The target is 60S ribosomal protein L22, from Archaea.

Target sequence: MTIEVRELRDKADGETVKDLISFLEKRIDAEVKVAGREITIDEENAPSKAYLRVLIRKFLHQMELKEDFRVISSKENVFTIKERKGAREE

Starting binder sequence: PPAWAAAGMSPEDVIDFVIDEMEGMGLLEKLAKDDSEAARRHMERLMRILDDDDPDGMLALRDDLIRVYQ

Co-folded model of the target and the binder:
């Protein structure tokens, strides 16, 4: 399972990505690694795609980022955290 | 109106609240580690709830998981 975090890192900061990694590590038994702009979860003991989506959504909510970002399923076994276009408030 | 709407909560707020509640109870971890067919069906239910922003479905799922894992 892969989570693409390029936009999260670029639009928030690197500490937010580290916080996501820590959040996931506390809640899943699989090894969580960062590789460039991606978080990789080892397939051994990896959570289901549905559960991983719940965890990412929960993280965004807790960090008050859910109005700025959303989770999309970009490919089989890949989620992308994308910036919401409606985040700008004029 | 449903109790959550009367309380002024959006569907998304209800879903996020219930996610936090189920995590605090350990229900999400137990469901994720359960390899039974019933658990697989509950995970598919959960994916649909998240796709549809279905707060009533989320409340029902929470209640079902409480009965199964508590």

Every structure and outcome here is a computer model's reading of the interface, not a lab measurement.

What happens when the starting binder, our first baseline, takes the swaps I19V/D51R?

Prediction: The mutant is predicted to impair binding severely. In the baseline, binder Ile19 rests against target Val54, and binder Asp51 forms a salt bridge with target Arg53. The mutant has no reliable modelled pose, so chemistry is our only guide: valine may leave a gap, while arginine would face another positive charge. Neither swap is kept.

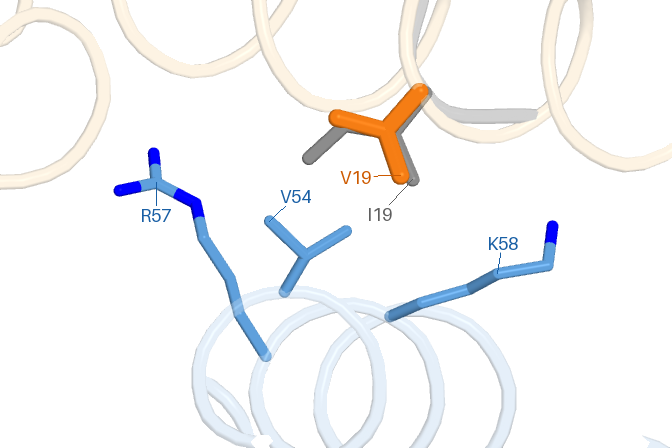
I19V laid onto the baseline pose, with the old side chain in gray, the new one in orange, and target Val54, Arg57 and Lys58 in blue. In every panel, a dashed line is a polar contact in that particular model; the discussion ignores those that don't recur across predictions.

How does D16T/E29I compare with the baseline?

Prediction: This pair is predicted to impair binding and is dropped. Binder Asp16 forms salt bridges with target Arg57 and Lys66 and leans on target His61, whereas binder Glu29 has no steady partner. The mutant cannot be placed with confidence. Losing the charge at position 16 is the likelier cause, since neutral threonine cannot form a salt bridge.

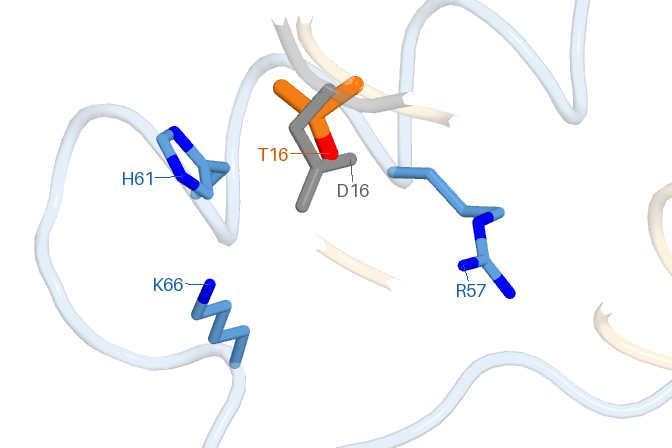
D16T beside target Arg57, His61 and Lys66.

What about E12Q/D16T?

Prediction: It is also predicted to impair binding, so the baseline stands. Binder Glu12 lies against target Lys66, a partner of binder Asp16, and the swaps neutralize both acids. The new contacts are uncertain. A second setback with D16T suggests that the aspartate matters, though neither mutant tests that swap alone.

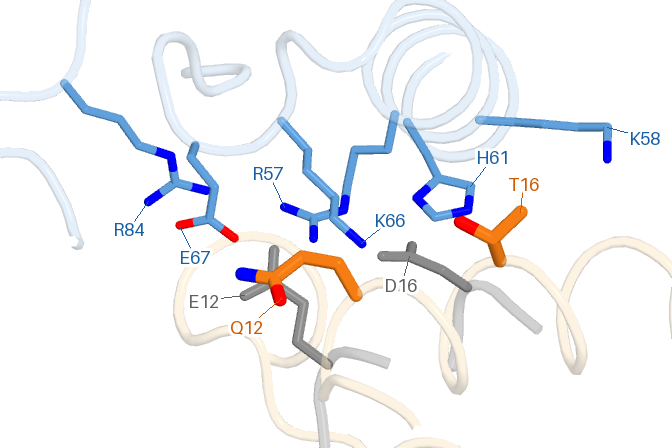
E12Q/D16T with nearby target residues, including Arg57, His61, Lys66 and Arg84.

What does I19L/L50R do?

Prediction: These swaps are predicted to impair binding greatly, and both are discarded. In the baseline, binder Ile19 meets target Val54, while binder Leu50 lies along target Arg53 and Arg57. No dependable pose emerges for the mutant. Leucine can nestle against an arginine's carbon stem, whereas another arginine would probably be repelled. The altered branching at position 19 may add to the cost.

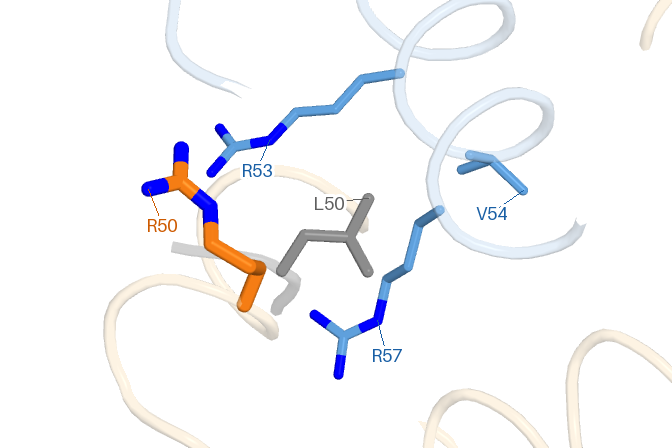
L50R laid onto the baseline pose, near target Arg53, Val54 and Arg57.

How does the binder fare with A32D/D53K?

Prediction: The combination is predicted to impair binding and is set aside. Binder Ala32 touches target Tyr51, and Asp53, in a binder loop, pairs with target Arg57. The mutant's placement is unresolved. Lysine would turn the loop's attraction into repulsion, and aspartate would put a charge beside an aromatic ring, so either could contribute.

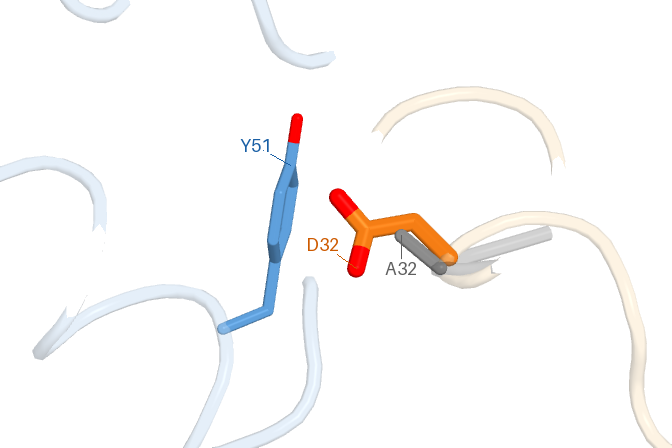
A32D laid onto the baseline pose, beside target Tyr51.

What follows from L28P/D51E?

Prediction: This mutant is predicted to impair binding sharply, leaving the baseline in place. Binder Leu28 only grazes target Tyr51 and Val54, but it sits in helix 3, which proline could distort. At binder position 51, glutamate keeps the charge that pairs with target Arg53 but holds it farther out. Without a trustworthy pose, both explanations remain guesses.

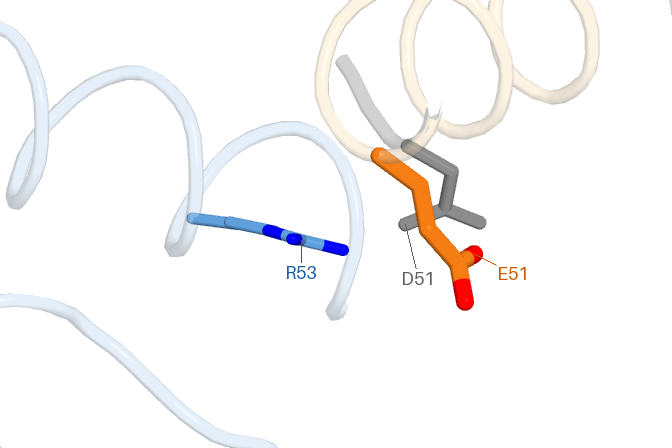
D51E overlaid on the baseline pose, next to target Arg53.

And if the swaps are I19Y/D51E?

Prediction: They are predicted to impair binding severely and are not kept. The mutant's contacts cannot be read reliably. Tyrosine may be too bulky where binder Ile19 meets target Val54, and the longer acid may suit target Arg53 less well. Valine, leucine and tyrosine at position 19 all accompany large losses, hinting that isoleucine's shape matters, although each comes with another swap.

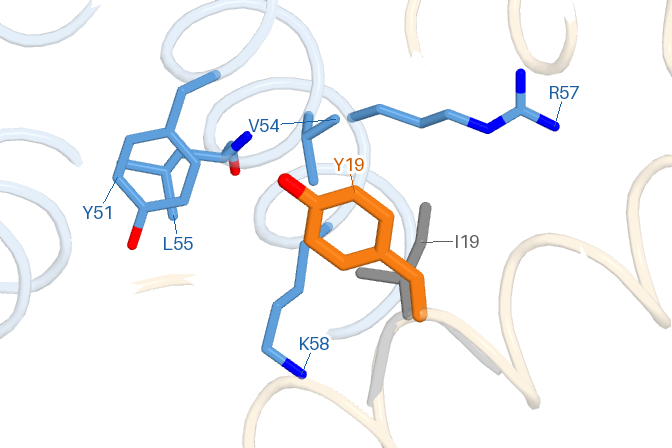
I19Y overlaid on the baseline pose, among target Tyr51, Val54, Leu55, Arg57 and Lys58.

What is the effect of D20E/E23R?

Prediction: The pair is predicted to impair binding and is dropped. Asp20 and Glu23, about a turn apart on binder helix 2, both form salt bridges with target Lys58. The mutant has no settled pose. Bringing arginine up to that lysine is a plausible problem, and lengthening the acid at position 20 could be another.

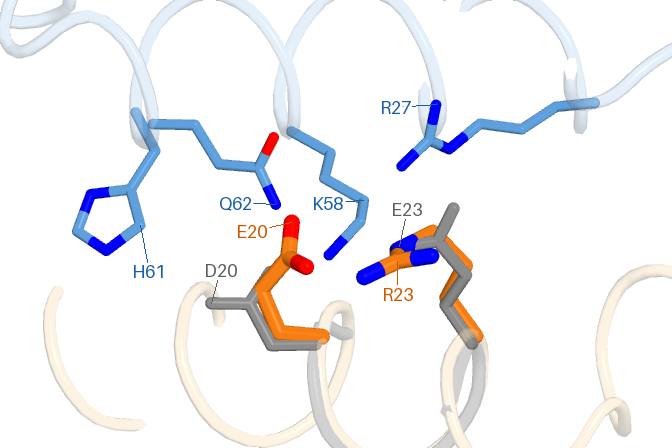
D20E/E23R laid onto the baseline pose, with target Arg27, Lys58, His61 and Gln62.

Where does I15S/M43N lead?

Prediction: It is predicted to impair binding, so the starting design remains the baseline. Binder Ile15 presses against target Arg57, and binder Met43 against target Ala50. Both replacements are smaller and more polar, so they may cover these surfaces less well, but the mutant's pose is too uncertain to confirm it.

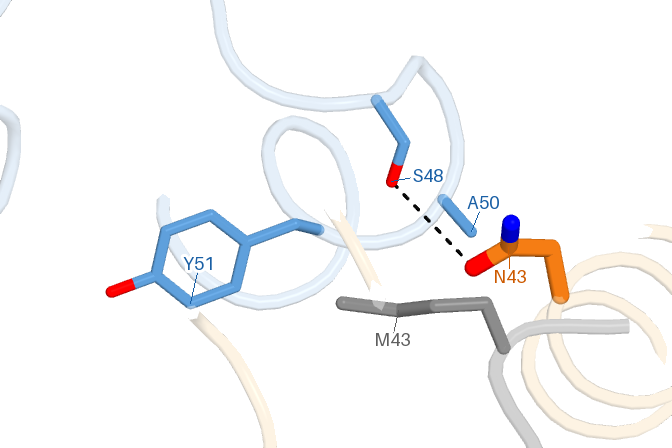
M43N near target Ser48, Ala50 and Tyr51.

What does E12W do on its own?

Prediction: The swap is predicted to impair binding and is discarded. Binder Glu12 lies against target Lys66, and no reliable contacts emerge for the tryptophan version. Here the loss belongs to one position. A flexible acid probably suits this positively charged neighborhood better than a large, neutral ring system.

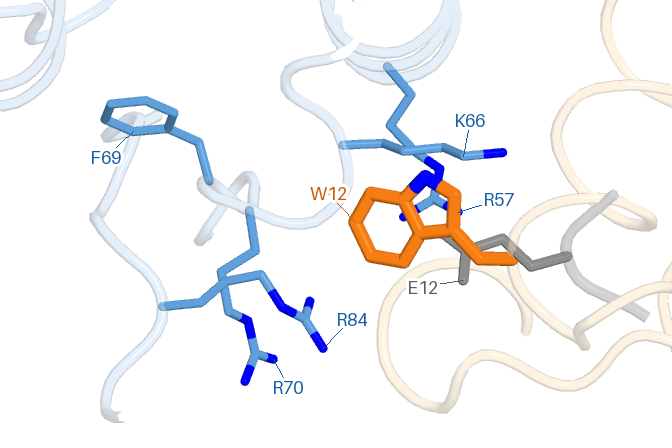
E12W among target Arg57, Lys66, Phe69, Arg70 and Arg84.

How about E23D/M43Q?

Prediction: This mutant is predicted to improve binding greatly and becomes the baseline. Binder Asp23 retains the packing and salt bridge that glutamate makes with target Lys58, and adds a salt bridge to target Arg27. Binder Gln43 sits against target Ala50, as methionine does.

The shorter acid may hold its charge in a better spot, while glutamine offers roughly methionine's reach with a polar tip. Because the swaps arrive together, neither can claim the gain alone.

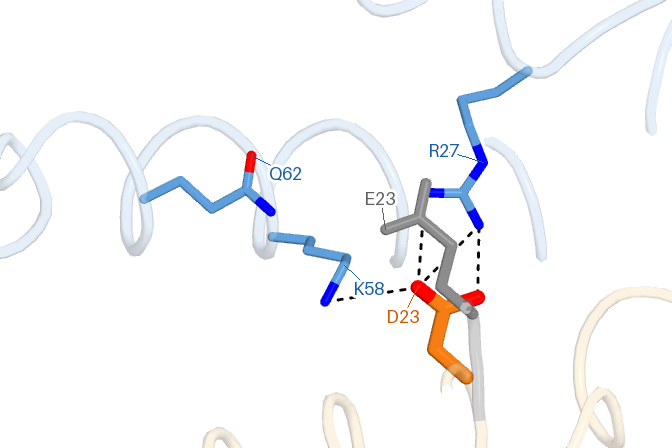
E23D with target Arg27, Lys58 and Gln62.

What does D20E/D23Q do to this new baseline?

Prediction: It is predicted to impair binding sharply and is dropped. Binder Asp20 pairs with target Lys58, and binder Asp23 with target Lys58 and Arg27. The mutant cannot be positioned reliably. Both mutants that take the negative charge from position 23 fare poorly, which suggests an acid belongs there, but both also carry D20E.

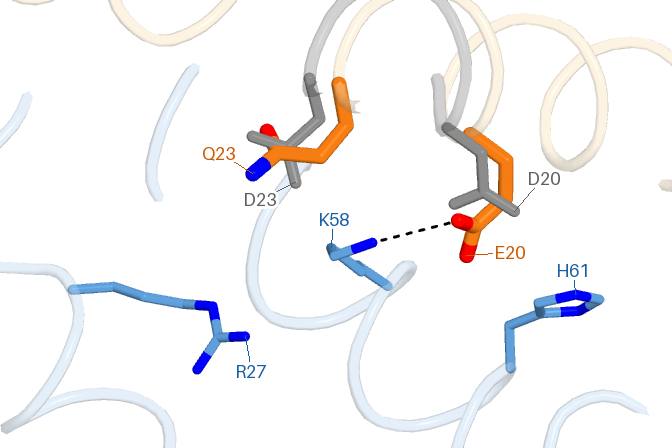
D20E/D23Q near target Arg27, Lys58 and His61.

What happens with A32N?

Prediction: The swap is predicted to improve binding and joins the baseline. Where binder Ala32 touches only target Tyr51, asparagine keeps that contact, reaches target Pro47, and hydrogen bonds with target Ser48, including its backbone. Its small amide can both donate and accept hydrogen bonds, which seems well suited to this target loop.

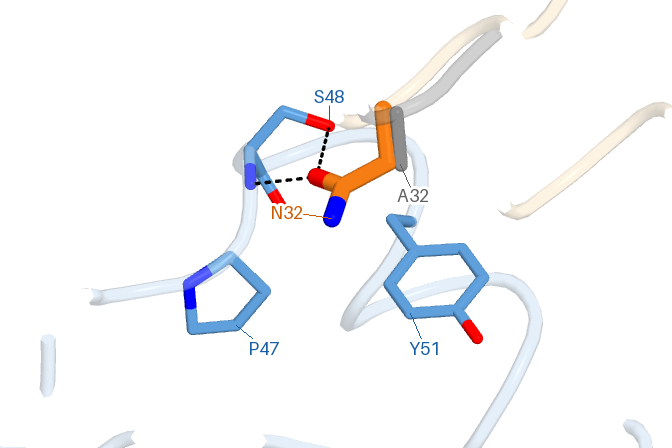
A32N beside target Pro47, Ser48 and Tyr51.

What about N32I at the same position?

Prediction: Isoleucine is predicted to impair binding greatly, so binder Asn32 stays. The new side chain still meets target Tyr51, but loses the contact with target Pro47 and the hydrogen bonds to target Ser48. Elsewhere, binder Ile19 parts from target Arg57, and binder Gln43 picks up a hydrogen bond to target Ser48 that apparently cannot compensate. Polar contacts seem to be worth more at position 32 than hydrophobic bulk.

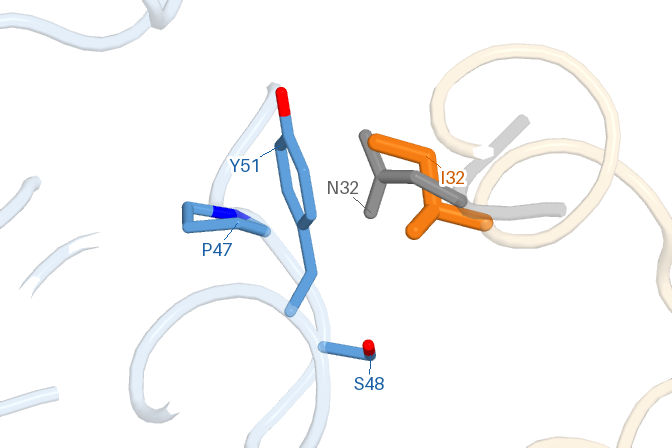
N32I beside target Pro47, Ser48 and Tyr51.

How does M47Q/D51Y, in binder helix 4, turn out?

Prediction: These swaps are predicted to impair binding and are left behind. Binder Met47 spreads across target Lys49, Ala50, Arg53 and Phe79, and of these glutamine retains only Lys49 and Ala50. Binder Tyr51 merely brushes target Arg53, where aspartate forms a salt bridge. Binder Ile19 also loses touch with target Val54. Thinner packing and the missing charge pair could each explain the decline.

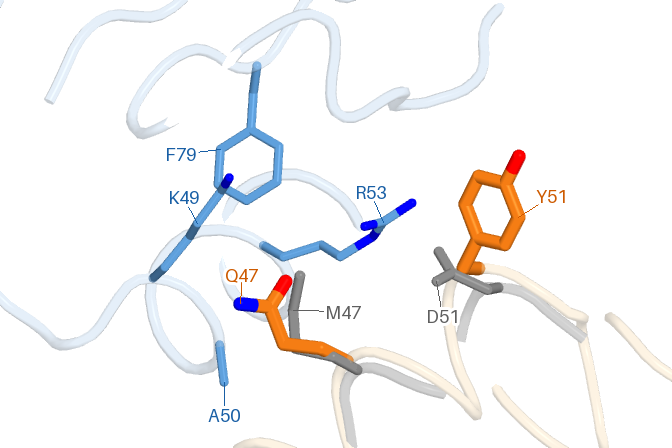
M47Q/D51Y with target Lys49, Ala50, Arg53 and Phe79.

What comes of E12I/L28V?

Prediction: The pair is predicted to impair binding severely and is not kept. Binder Glu12 only skims target Arg57 and Lys66 in this baseline, while isoleucine settles against that lysine. Binder Val28 keeps leucine's contact with target Tyr51 and adds target Val54, which binder Ile19 no longer touches. These contacts do not readily explain so large a loss, though removing a negative charge may play a part.

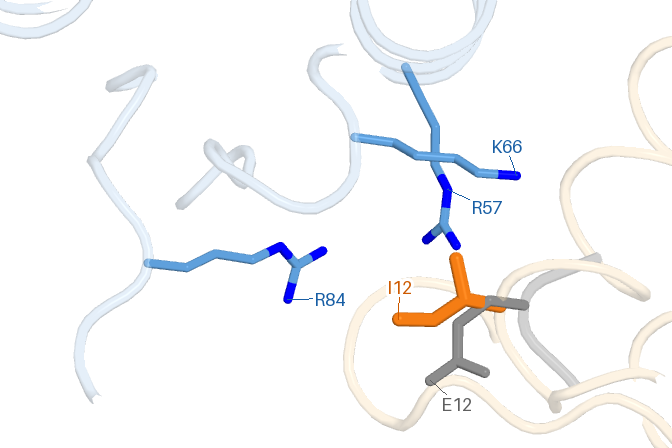
E12I near target Arg57, Lys66 and Arg84.

How does I15K/N32D compare?

Prediction: This mutant is predicted to impair binding greatly, and the baseline holds. Binder Asp32 preserves asparagine's contacts with target Pro47, Ser48 and Tyr51. Binder Lys15, however, replaces isoleucine's packing against target Arg57 with a nearby positive charge. That arginine gains a salt bridge to binder Glu12 but loses binder Asp53 and Ile19, and the latter also leaves target Val54.

Repulsion at position 15 is the natural suspect. Still, aspartate at position 32 appears in an earlier losing mutant too, so its charge may carry a cost.

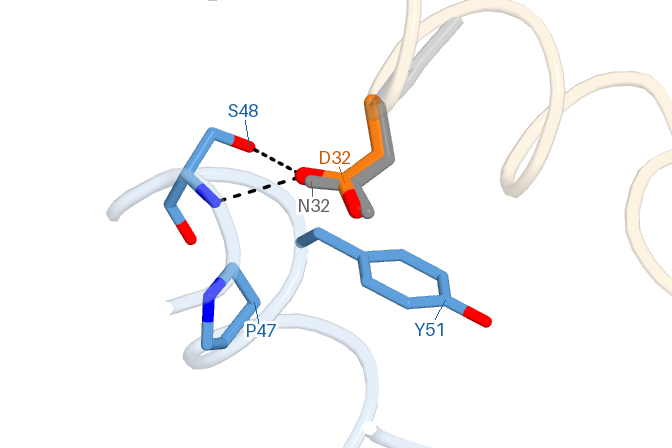
N32D with target Pro47, Ser48 and Tyr51.

What if the binder carries E12K/L46F?

Prediction: The combination is predicted to impair binding sharply and is discarded. In the baseline, binder Glu12 lightly touches target Arg57 and Lys66, and binder Leu46 rests on target Val54. The mutant yields no convincing pose. Lysine would add positive charge to an already positive area, and phenylalanine may crowd the valine.

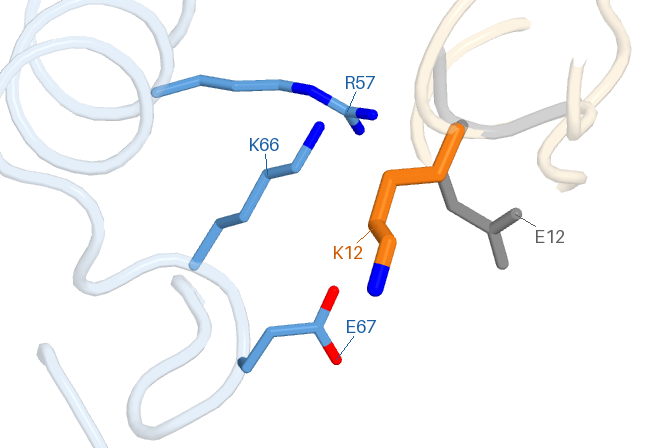
E12K laid onto the baseline pose, near target Arg57, Lys66 and Glu67.

What does I15V/P55A do?

Prediction: It is predicted to improve binding, and both swaps are kept. Binder Val15 lies against target Arg57 as isoleucine does, and the backbone of binder Glu12 gains a hydrogen bond to that arginine. Position 55, in binder helix 5, has no steady target contact before or after. Valine may give the arginine room to settle, or alanine may help the helix, but the two effects cannot be separated.

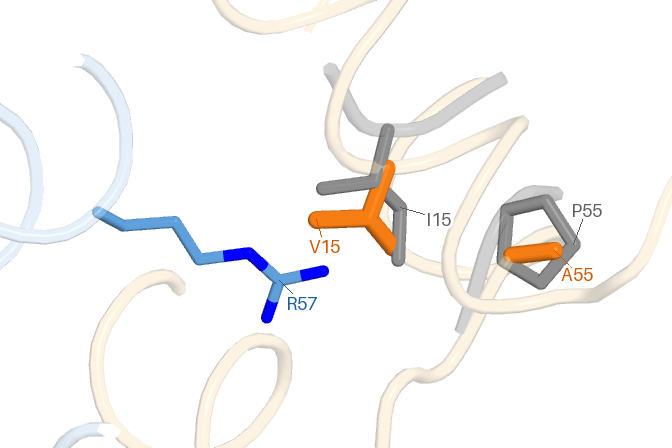
I15V/P55A with target Arg57.

The best design overall carries I15V/E23D/A32N/M43Q/P55A. Together, these swaps are predicted to improve binding greatly over the start, with a confidently modelled interface.

Final binder sequence: PPAWAAAGMSPEDVVDFVIDEMDGMGLLEKLNKDDSEAARRHQERLMRILDDDDADGMLALRDDLIRVYQ

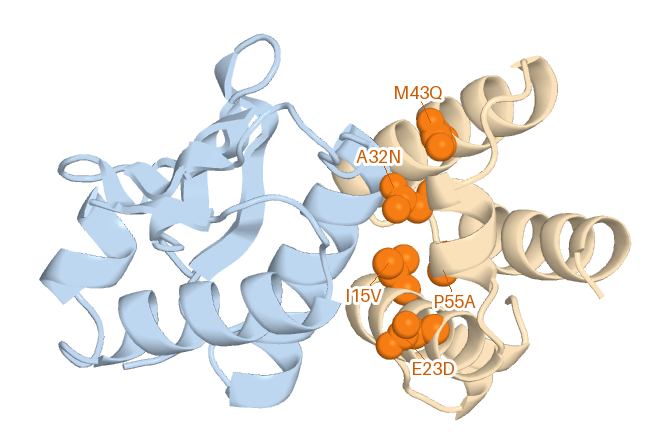
The whole final complex, with the target in pale blue, the binder in pale orange, and side chains that differ from the start as orange spheres.

Against this target, the predictions favor acidic side chains arranged around a closely fitted hydrophobic patch. On the binder, Asp13 and Asp16 pair with target Lys66, Asp16 and Asp53 with target Arg57, Asp20 and Asp23 with target Lys58, and Asp51 with target Arg53. In the final model, binder Glu12 also pairs with target Arg84, while the link from binder Asp23 to target Arg27 no longer appears. Aspartate looks preferable to glutamate at binder positions 20, 23 and 51, though that evidence comes entirely from paired swaps.

For packing, the predictions favor moderately sized nonpolar side chains: binder Ile19 and Leu46 on target Val54, binder Val15 and Leu50 along target Arg57, binder Leu28 on target Tyr51, and binder Met47 reaching target Phe79. Neutral amides suit the neighboring patch, with binder Gln43 on target Ala50 and binder Asn32 hydrogen bonding to target Ser48. That asparagine has the clearest support from single swaps.

The predictions argue against placing lysine or arginine opposite the target's positive charges, neutralizing the interface acids, or trading position 32's hydrogen bonds for hydrophobic bulk. More tentatively, they also disfavor large aromatic rings at binder positions 12, 19, 46 and 51, and proline at position 28 in helix 3.